# Refining a nanobody against an SRPBCC domain-containing protein

The target is an SRPBCC domain-containing protein from Luteococcus sanguinis.

Target sequence: RVWAELTSSGTPRGWLYDTIATSDWQPGSRYEMRTEDGFLMIDGEVLESEAPNRLHLGFGCHWDAEVDAEEPGTLSYDLRSIGDATELTVTSADLGPATRASAEESNDEIYAGLKAQLES

Starting nanobody, numbered sequentially along the chain: QVQLVESGGGLVQAGGSLRLSCAASGFIDDSYITYWYRQAPGKEREWVAAINIAGGDTRYADSVKGRFTISRDNAKNTVYLQMNSLKPEDTAVYYCNVLDLSPGRPPKMYWGQGTQVTVSA

Computed backbone of the complex, before any changes:
């Protein structure tokens, strides 16, 4: 179920600020994550999409002027089955200073929220 | 620490009006978006309306357009939802939600406890 949630479209992601993703999740396509009222929070290019194991994305952030001014980095999700559980590894690269600080401060809470949603 | 307190819910007859309030405290700056959501028993939570603080931009779900108005009193840090022409299908717990987009910090979402609105036929 982890892969299906990471590649969901059209429904709010409660673990990620109730943003709604729009993408076909194919390499070379773009994705956008917008709030319910249409505010663009995150966008980028789908760099790799190898279901159900790896999603590699350009990672452009727009929620304030500092992150919006920085060049996009990348974000990767790697999934590995361990018995009947799934290990999710979240990796980011090439983030500007403001975006990196934001990710370092928030990522634990975000992905704890994802885990809680999938286990409910 | 941001805190949100909803008020103004109650029982009203169809065709009536209510005004909900969401009072906020603990904000450091004014870069945030305020939402109203609602959830009826046994249903998924549904977005209702949004207002940003900077521009007063308002957005509404189709089911409430023309009947509900979201507004803000910046001096009181309070957002209102004026609900007119209420219908029984508007019955739900209404939640205030804030997405805090303060510069230099990660986005953070805050929820109120909810206020019950009941519309009788």
């Amino acid at each position: 179920r982890v892969w299906a949630e990471l590649t969901s479209s059209g429904t709010p992601r409660g673990w990620l600020y109730d943003t709604i993703a729009t993408s076909d999740w194919q390499p070379g396509s773009r994705y956008e994550m917008r709030t319910e009222d249409g505010f663009l929070m995150i966008d980028g290019e789908v760099l790799e999409s190898e279901a159900p194991n790896r999603l590699h994305l350009g990672f452009g952030c727009h929620w304030d002027a500092e992150v919006d001014a920085e060049e996009p980095g990348t974000l990767s999700y790697d999934l590995r089955s361990i018995g009947d559980a799934t290990e999710l590894t979240v990796t980011s690269a090439d983030l500007g200073p403001a975006t990196r600080a934001s990710a370092e401060e928030s990522n634990d809470e975000i992905y704890a929220g994802l885990k809680a949603q999938l286990e409910s | 620490q941001v805190q949100l307190v909803e008020s103004g819910g109650g029982l009203v007859q169809a065709g009536g009006s209510l005004r909900l309030s969401c009072a906020a405290s603990g904000f450091i700056d004014d870069s945030y978006i305020t939402y109203w959501y609602r959830q009826a028993p046994g249903k998924e939570r549904e977005w209702v309306a949004a207002i940003n603080i900077a521009g007063g931009d308002t957005r509404y779900a189709d089911s409430v357009k023309g009947r509900f108005t979201i507004s803000r009193d910046n001096a009181k840090n309070t957002v209102y939802l004026q609900m007119n022409s209420l219908k029984p299908e508007d019955t739900a717990v209404y939640y205030c939600n804030v997405l805090d987009l303060s510069p230099g910090r990660p986005p953070k979402m805050y929820w109120g406890q909810g206020t019950q609105v009941t519309v009788s036929a």

All structures and binding effects described here are computed predictions, not laboratory measurements.

## Ser102→Tyr, Pro103→Tyr, Met109→Ile

In the binder's CDR3 loop, Ser102 grazes target Asp64, Pro103 rests on it, and Met109 lies against target Tyr17 and Asp18. How do two tyrosines and an isoleucine fare here?

Predicted affinity falls sharply, and no reliable pose emerges. The rings may crowd the loop, though no single replacement can be blamed.

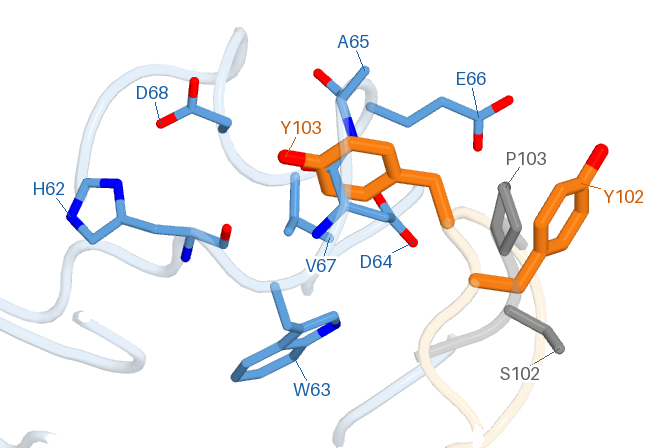
Pro103→Tyr and Ser102→Tyr are overlaid on the starting pose near target Trp63 and Asp64, with old side chains gray, new ones orange and target residues blue. The close-ups each come from a single predicted structure, whose polar contacts are dashed; the discussion ignores those that don't recur across predictions.

## Asp29→Ser, Met109→Lys

Binder Asp29 has no steady target contact, while Met109 touches target Tyr17 and Asp18. What do serine and lysine change?

The variant comes out ahead in the prediction and becomes the parent sequence. Lys109 keeps both contacts and forms a salt bridge with target Asp18, while binder Tyr37 gains a hydrogen bond to target Glu36. The charge pair is the likeliest reason, although Ser29 may contribute.

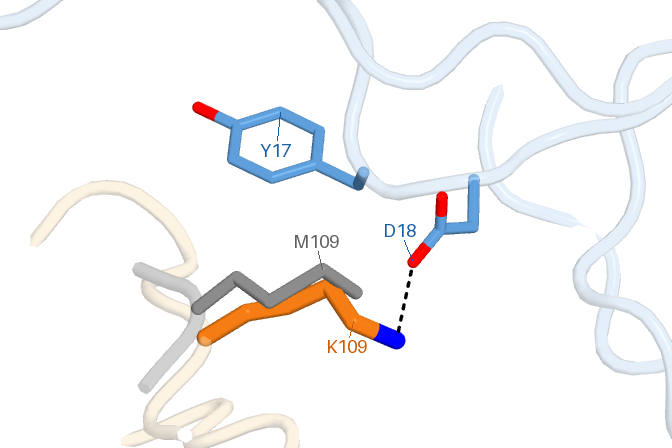
Met109→Lys is shown beside target Tyr17 and Asp18.

## Ile28→Thr, Ile33→Arg, Pro106→Ala

Binder Ile28 has no lasting contact, Ile33 leans on target Phe39, and Pro106 meets the target's helical Ser102, Glu105 and Ser106. What follows from replacing all three?

Predicted affinity rises, and all three are carried forward. Arg33 still touches target Phe39 and adds a salt bridge to Asp37. Ala106 loses target Ser106 but hydrogen-bonds through its backbone to target Glu105, which also pairs with binder Arg105. Unlike proline, alanine has a backbone NH to donate, which plausibly helps alongside the new charge pairs.

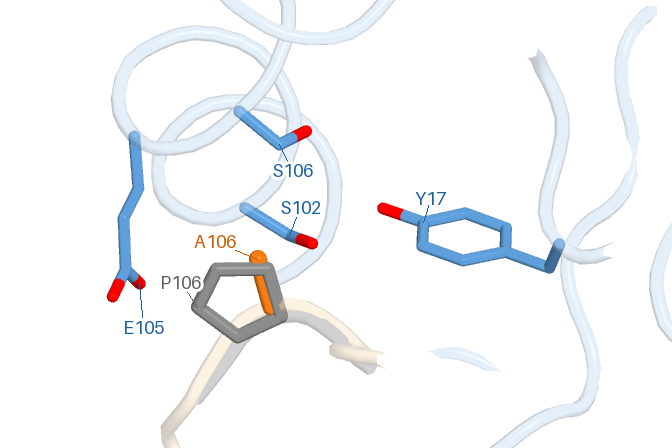
Pro106→Ala appears with target Tyr17, Ser102, Glu105 and Ser106.

## Arg105→His, Pro107→Val

Binder Arg105 pairs with target Glu105. Pro107 nestles against target Tyr17, Met41 and Trp63, its backbone hydrogen-bonded to that tyrosine. Can histidine and valine fill these roles?

The calculation strongly disfavors the variant and cannot place it confidently. Histidine is mostly uncharged and valine lacks proline's rigid ring, so either could be responsible.

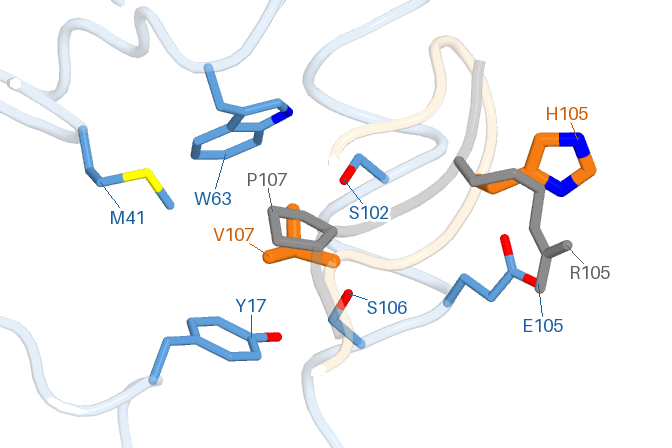
Pro107→Val and Arg105→His are shown with target Tyr17, Met41, Trp63 and Glu105.

## Arg33→Ile, Ala106→Pro, Lys109→Met

Binder Arg33, Ala106 and Lys109 bond with target Asp37, Glu105 and Asp18, respectively. What happens when the starting residues return?

This variant comes out behind in the prediction. Packing persists and binder Tyr35 regains a hydrogen bond to target Thr35, but those three bonds vanish, as do the links from binder Tyr37 and Arg105 to target Glu36 and Glu105. Together, these polar contacts seem to add something packing cannot.

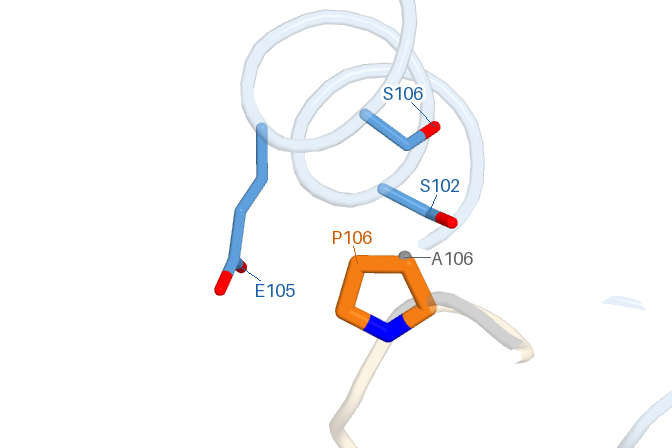
Ala106→Pro is drawn beside target Ser102, Glu105 and Ser106.

## Arg33→Tyr, Leu99→Ile, Pro107→Met

Binder Arg33 engages target Asp37 and Phe39, while Leu99 and Pro107 share target Tyr17 and Met41. Do tyrosine, isoleucine and methionine suit these sites?

The combination is predicted to diminish binding greatly, leaving no dependable pose. Losing both a salt bridge and proline's constraint could explain it.

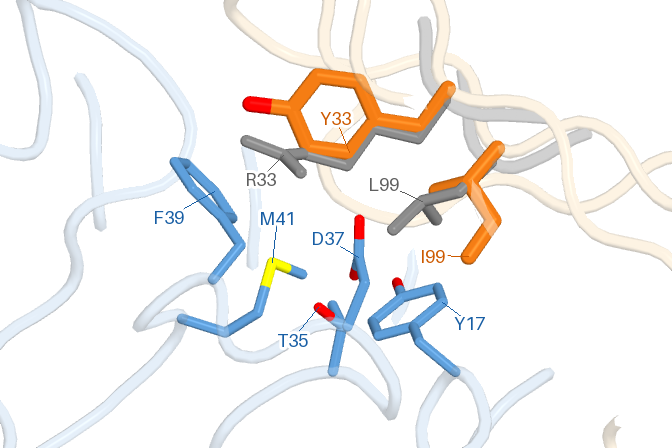
Arg33→Tyr and Leu99→Ile are laid onto the parent's pose near target Tyr17, Asp37, Phe39 and Met41.

## Arg33→Thr, Leu99→Lys, Pro107→Asp

What if the binder trades Arg33, the partner of target Asp37, for threonine, and puts charges where Leu99 and Pro107 cover target Tyr17 and Met41?

Predicted affinity drops steeply, and the pose is uncertain. Burying charges against a largely nonpolar patch is probably costly, and threonine cannot form a salt bridge.

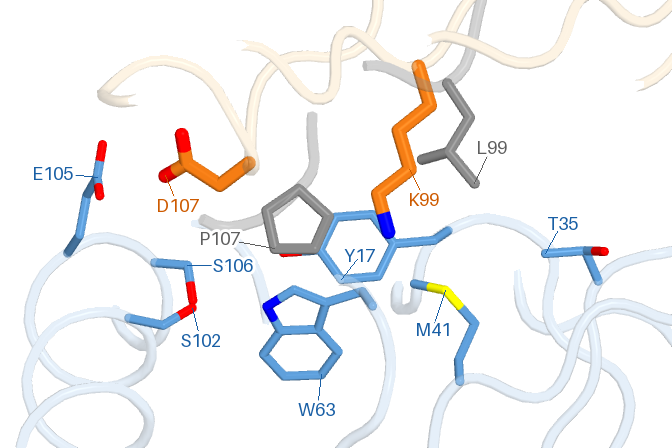
Pro107→Asp and Leu99→Lys are superimposed on the parent's pose beside target Tyr17, Met41 and Trp63.

## Tyr35→His, Ala106→Asn

Binder Tyr35 hydrogen-bonds to target Asp37, and Ala106 sits against target Ser102 and Glu105. How do histidine and asparagine compare?

They land far behind in the prediction, without a settled pose. Histidine may fall short of tyrosine's reach, and asparagine may fit poorly against the helix.

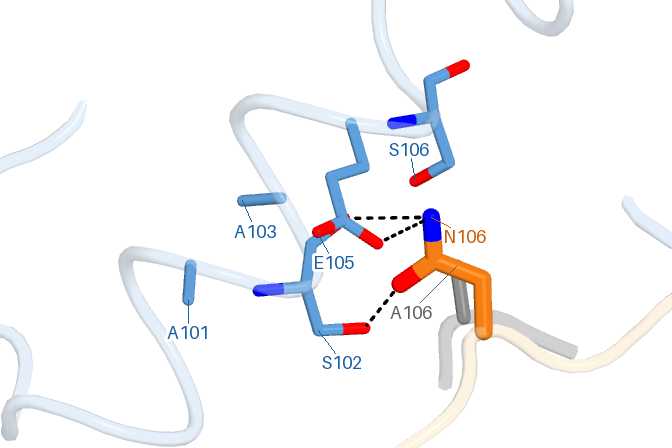
Ala106→Asn appears near target Ser102, Glu105 and Ser106.

## Gly104→Val, Arg105→Lys

The backbone of binder Gly104 hydrogen-bonds to target Asp64, and Arg105 pairs with target Glu105. What do valine and lysine do here?

The pair is heavily disfavored by the calculation, with no trustworthy pose. Lysine preserves the charge, so suspicion falls on valine restricting the backbone, though arginine's reach may also matter.

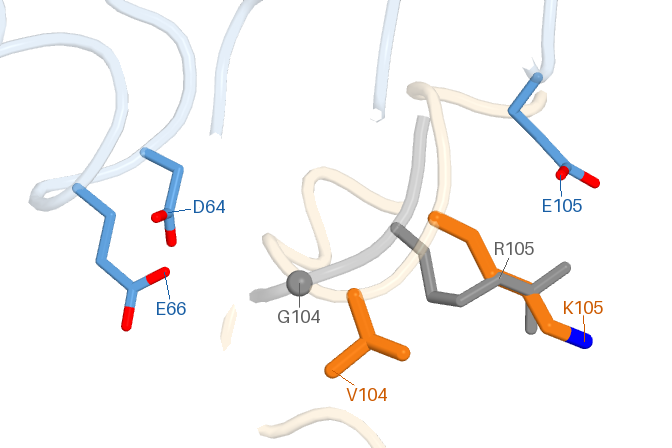
Gly104→Val and Arg105→Lys are shown with target Asp64, Glu66 and Glu105.

## Leu99→Ile, Gly104→Ser

Binder Leu99 contacts target Tyr17 and Met41, and Gly104 bonds to target Asp64. What comes of exchanging each for a similar residue?

Predicted affinity falls a long way, and no clear pose results. Isoleucine branches nearer the backbone and serine allows fewer backbone angles, so exact shape may matter at either site.

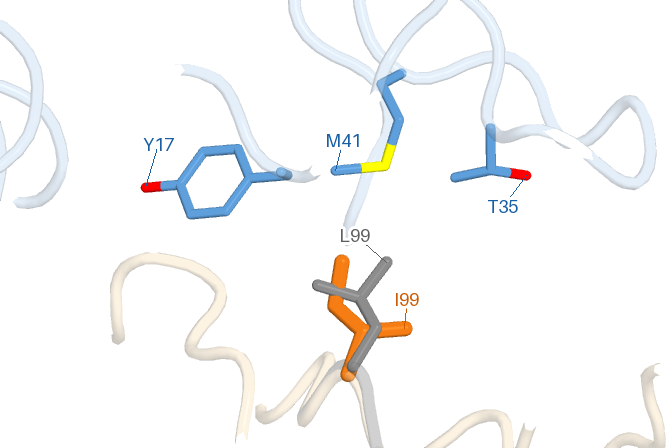
Leu99→Ile is drawn with target Tyr17, Thr35 and Met41.

## Tyr35→Arg, Ser102→Ala, Pro103→Ile

Binder Tyr35 bonds to target Asp37, while binder Ser102 and Pro103 only brush target Asp64. How does an arginine near that first acid fare, alongside a less polar loop?

The variant trails far behind in the prediction and has no reliable placement. Opposite charges do not guarantee a fit, but there are no contacts to reveal the cause.

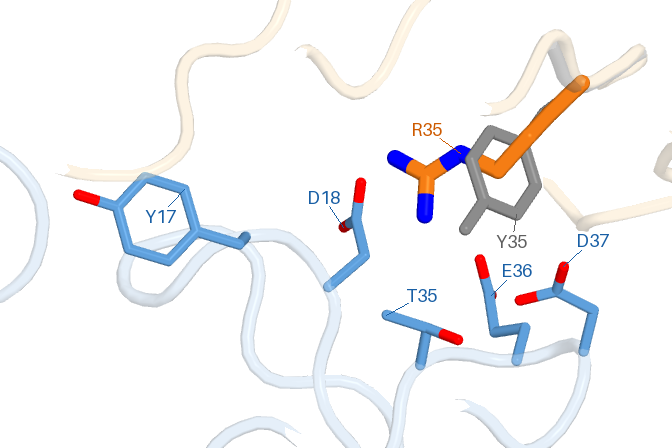
Tyr35→Arg is overlaid on the parent's pose near target Thr35, Glu36 and Asp37.

## Arg59→Gln, Ala106→Arg, Lys109→Gly

Binder Arg59 hydrogen-bonds to the backbone of target Asp37, Ala106 touches the target helix, and Lys109 pairs with target Asp18. What does redistributing positive charge do?

It is predicted to diminish binding severely, and the pose is unresolved. Glycine forfeits a salt bridge, and arginine may be too bulky beside the helix.

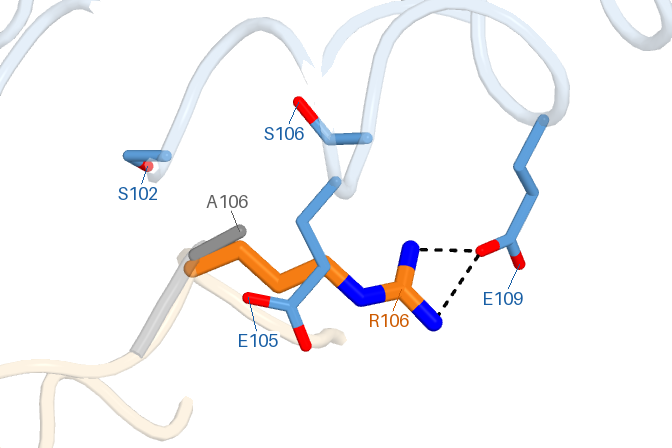
Ala106→Arg appears with target Ser102, Glu105, Ser106 and Glu109.

## Ala106→Gly, Lys109→Pro

Binder Ala106 meets target Ser102 and Glu105, and Lys109 meets target Tyr17 and Asp18. How do glycine and proline perform?

Predicted affinity falls. Gly106 only skims the target, Pro109 retains just target Tyr17, and binder Tyr37 stops packing against target Glu36. Binder Arg45 now pairs with target Asp18 and Pro103 settles on target Asp64, apparently without making up the loss.

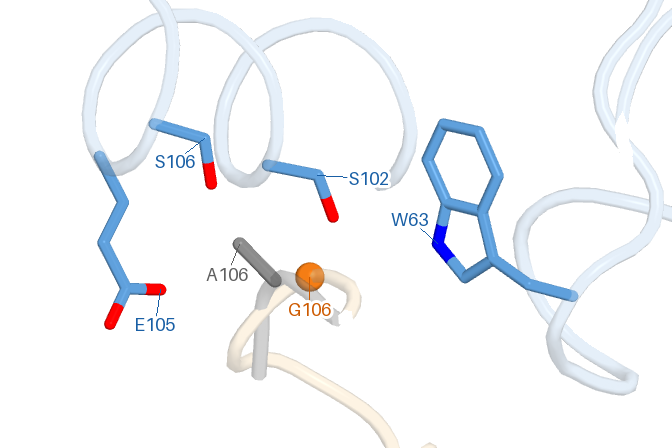
Ala106→Gly is shown near target Trp63, Ser102, Glu105 and Ser106.

## Tyr32→Arg, Gly55→Asp

Neither binder Tyr32 in CDR1 nor Gly55 in CDR2 steadily touches the target. Does placing charges there matter?

The pair is predicted to boost binding and joins the parent sequence. Neither new residue makes a steady contact, and binder Arg59 loses its hydrogen bond to target Asp37, so the contacts do not explain the gain.

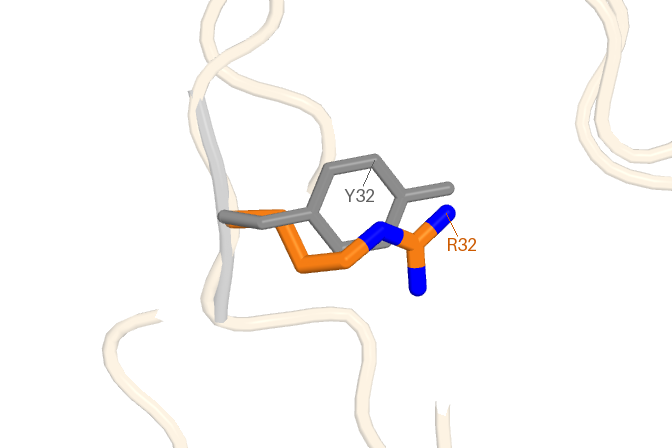
Tyr32→Arg is shown with no target residue close enough to draw.

## Tyr35→His, Ala50→Asn, Arg59→Tyr

Binder Tyr35, Ala50 and Arg59 all touch target Asp37, with Tyr35 supplying a hydrogen bond. What happens when this cluster is rebuilt?

The calculation disfavors the result. Asn50 hydrogen-bonds to target Asp37 and Tyr59 rests against it, but His35 merely grazes target Glu36, and binder Leu99 loses target Met41. The new bond seems insufficient compensation.

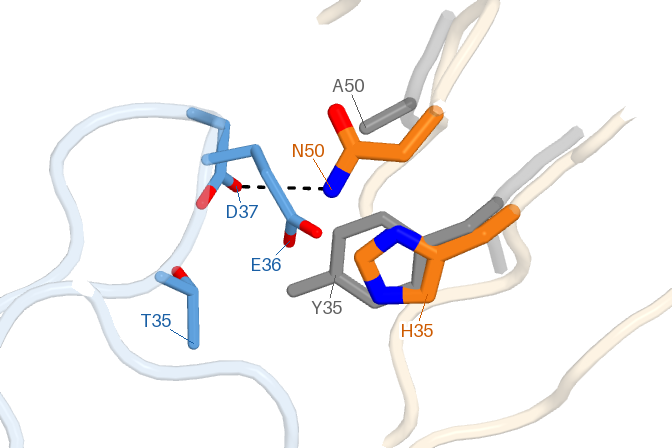
Ala50→Asn and Tyr35→His are drawn beside target Thr35, Glu36 and Asp37.

## Pro107→Gly, Lys109→Glu

Binder Pro107 fits against target Tyr17, Met41 and Trp63, while Lys109 pairs with target Asp18. What do added flexibility and a reversed charge bring?

Predicted affinity plunges, with no convincing pose. Glycine removes the ring's packing surface, and glutamate probably repels the target's aspartate.

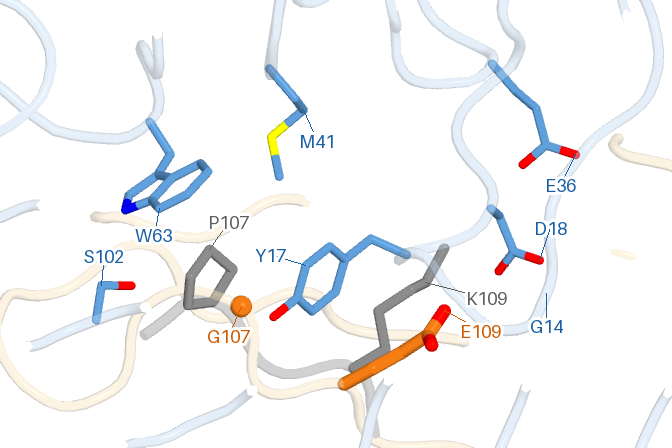
Pro107→Gly and Lys109→Glu are laid onto the parent's pose near target Tyr17, Asp18, Met41 and Trp63.

## Tyr35→His, Ala106→Leu, Lys109→Glu

Binder Tyr35, Ala106 and Lys109 bond with target Asp37, Glu105 and Asp18, respectively. How do histidine, leucine and glutamate serve instead?

The variant comes out far behind in the prediction. All three still touch their partners but lose the bonds, and binder Glu109 puts a negative charge beside target Asp18. Binder Tyr37 loses hydrogen bonds to target Asp18 and Glu36, and binder Arg105 loses its salt bridge. Repulsion and lost polar contacts probably act together.

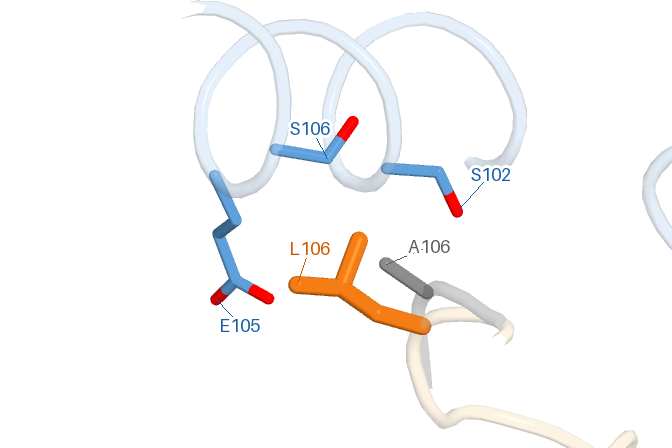
Ala106→Leu appears beside target Ser102, Glu105 and Ser106.

## What the target wants from a binder

The best design carries Ile28→Thr, Asp29→Ser, Tyr32→Arg, Ile33→Arg, Gly55→Asp, Pro106→Ala and Met109→Lys. It comes out far ahead of the start in the prediction, with a moderately confident interface.

Final sequence: QVQLVESGGGLVQAGGSLRLSCAASGFTSDSRRTYWYRQAPGKEREWVAAINIADGDTRYADSVKGRFTISRDNAKNTVYLQMNSLKPEDTAVYYCNVLDLSPGRAPKKYWGQGTQVTVSA

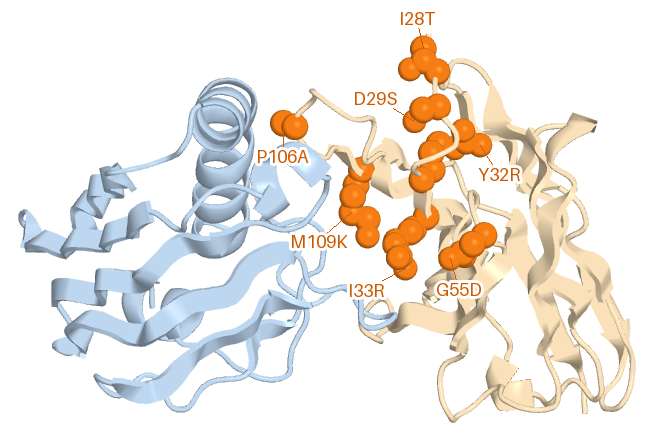
The final complex shows the target in pale blue and the binder in pale orange, with side chains that differ from the start as orange spheres.

The predictions favor positive charges facing the target's acids: binder Arg33, Arg105, Lys108 and Lys109 pair with target Asp37, Glu105, Glu109 and Asp18, respectively. Binder Tyr35 and Tyr37 add hydrogen bonds, while Trp47, Ala50 and Arg59 pack around target Asp37.

They also favor keeping nonpolar binder Leu99, Leu101 and Pro107 over the patch formed by target Tyr17, Phe39, Met41 and Trp63. Small residues suit the sites where the binder's backbone makes the bond, with glycine at 104 and alanine at 106.

Disfavored variants include those with an acid at binder position 109, bulk at 106, or replacements of Tyr35, Leu99, Gly104 or Pro107. Because every variant combines replacements, each of these individual preferences remains an inference.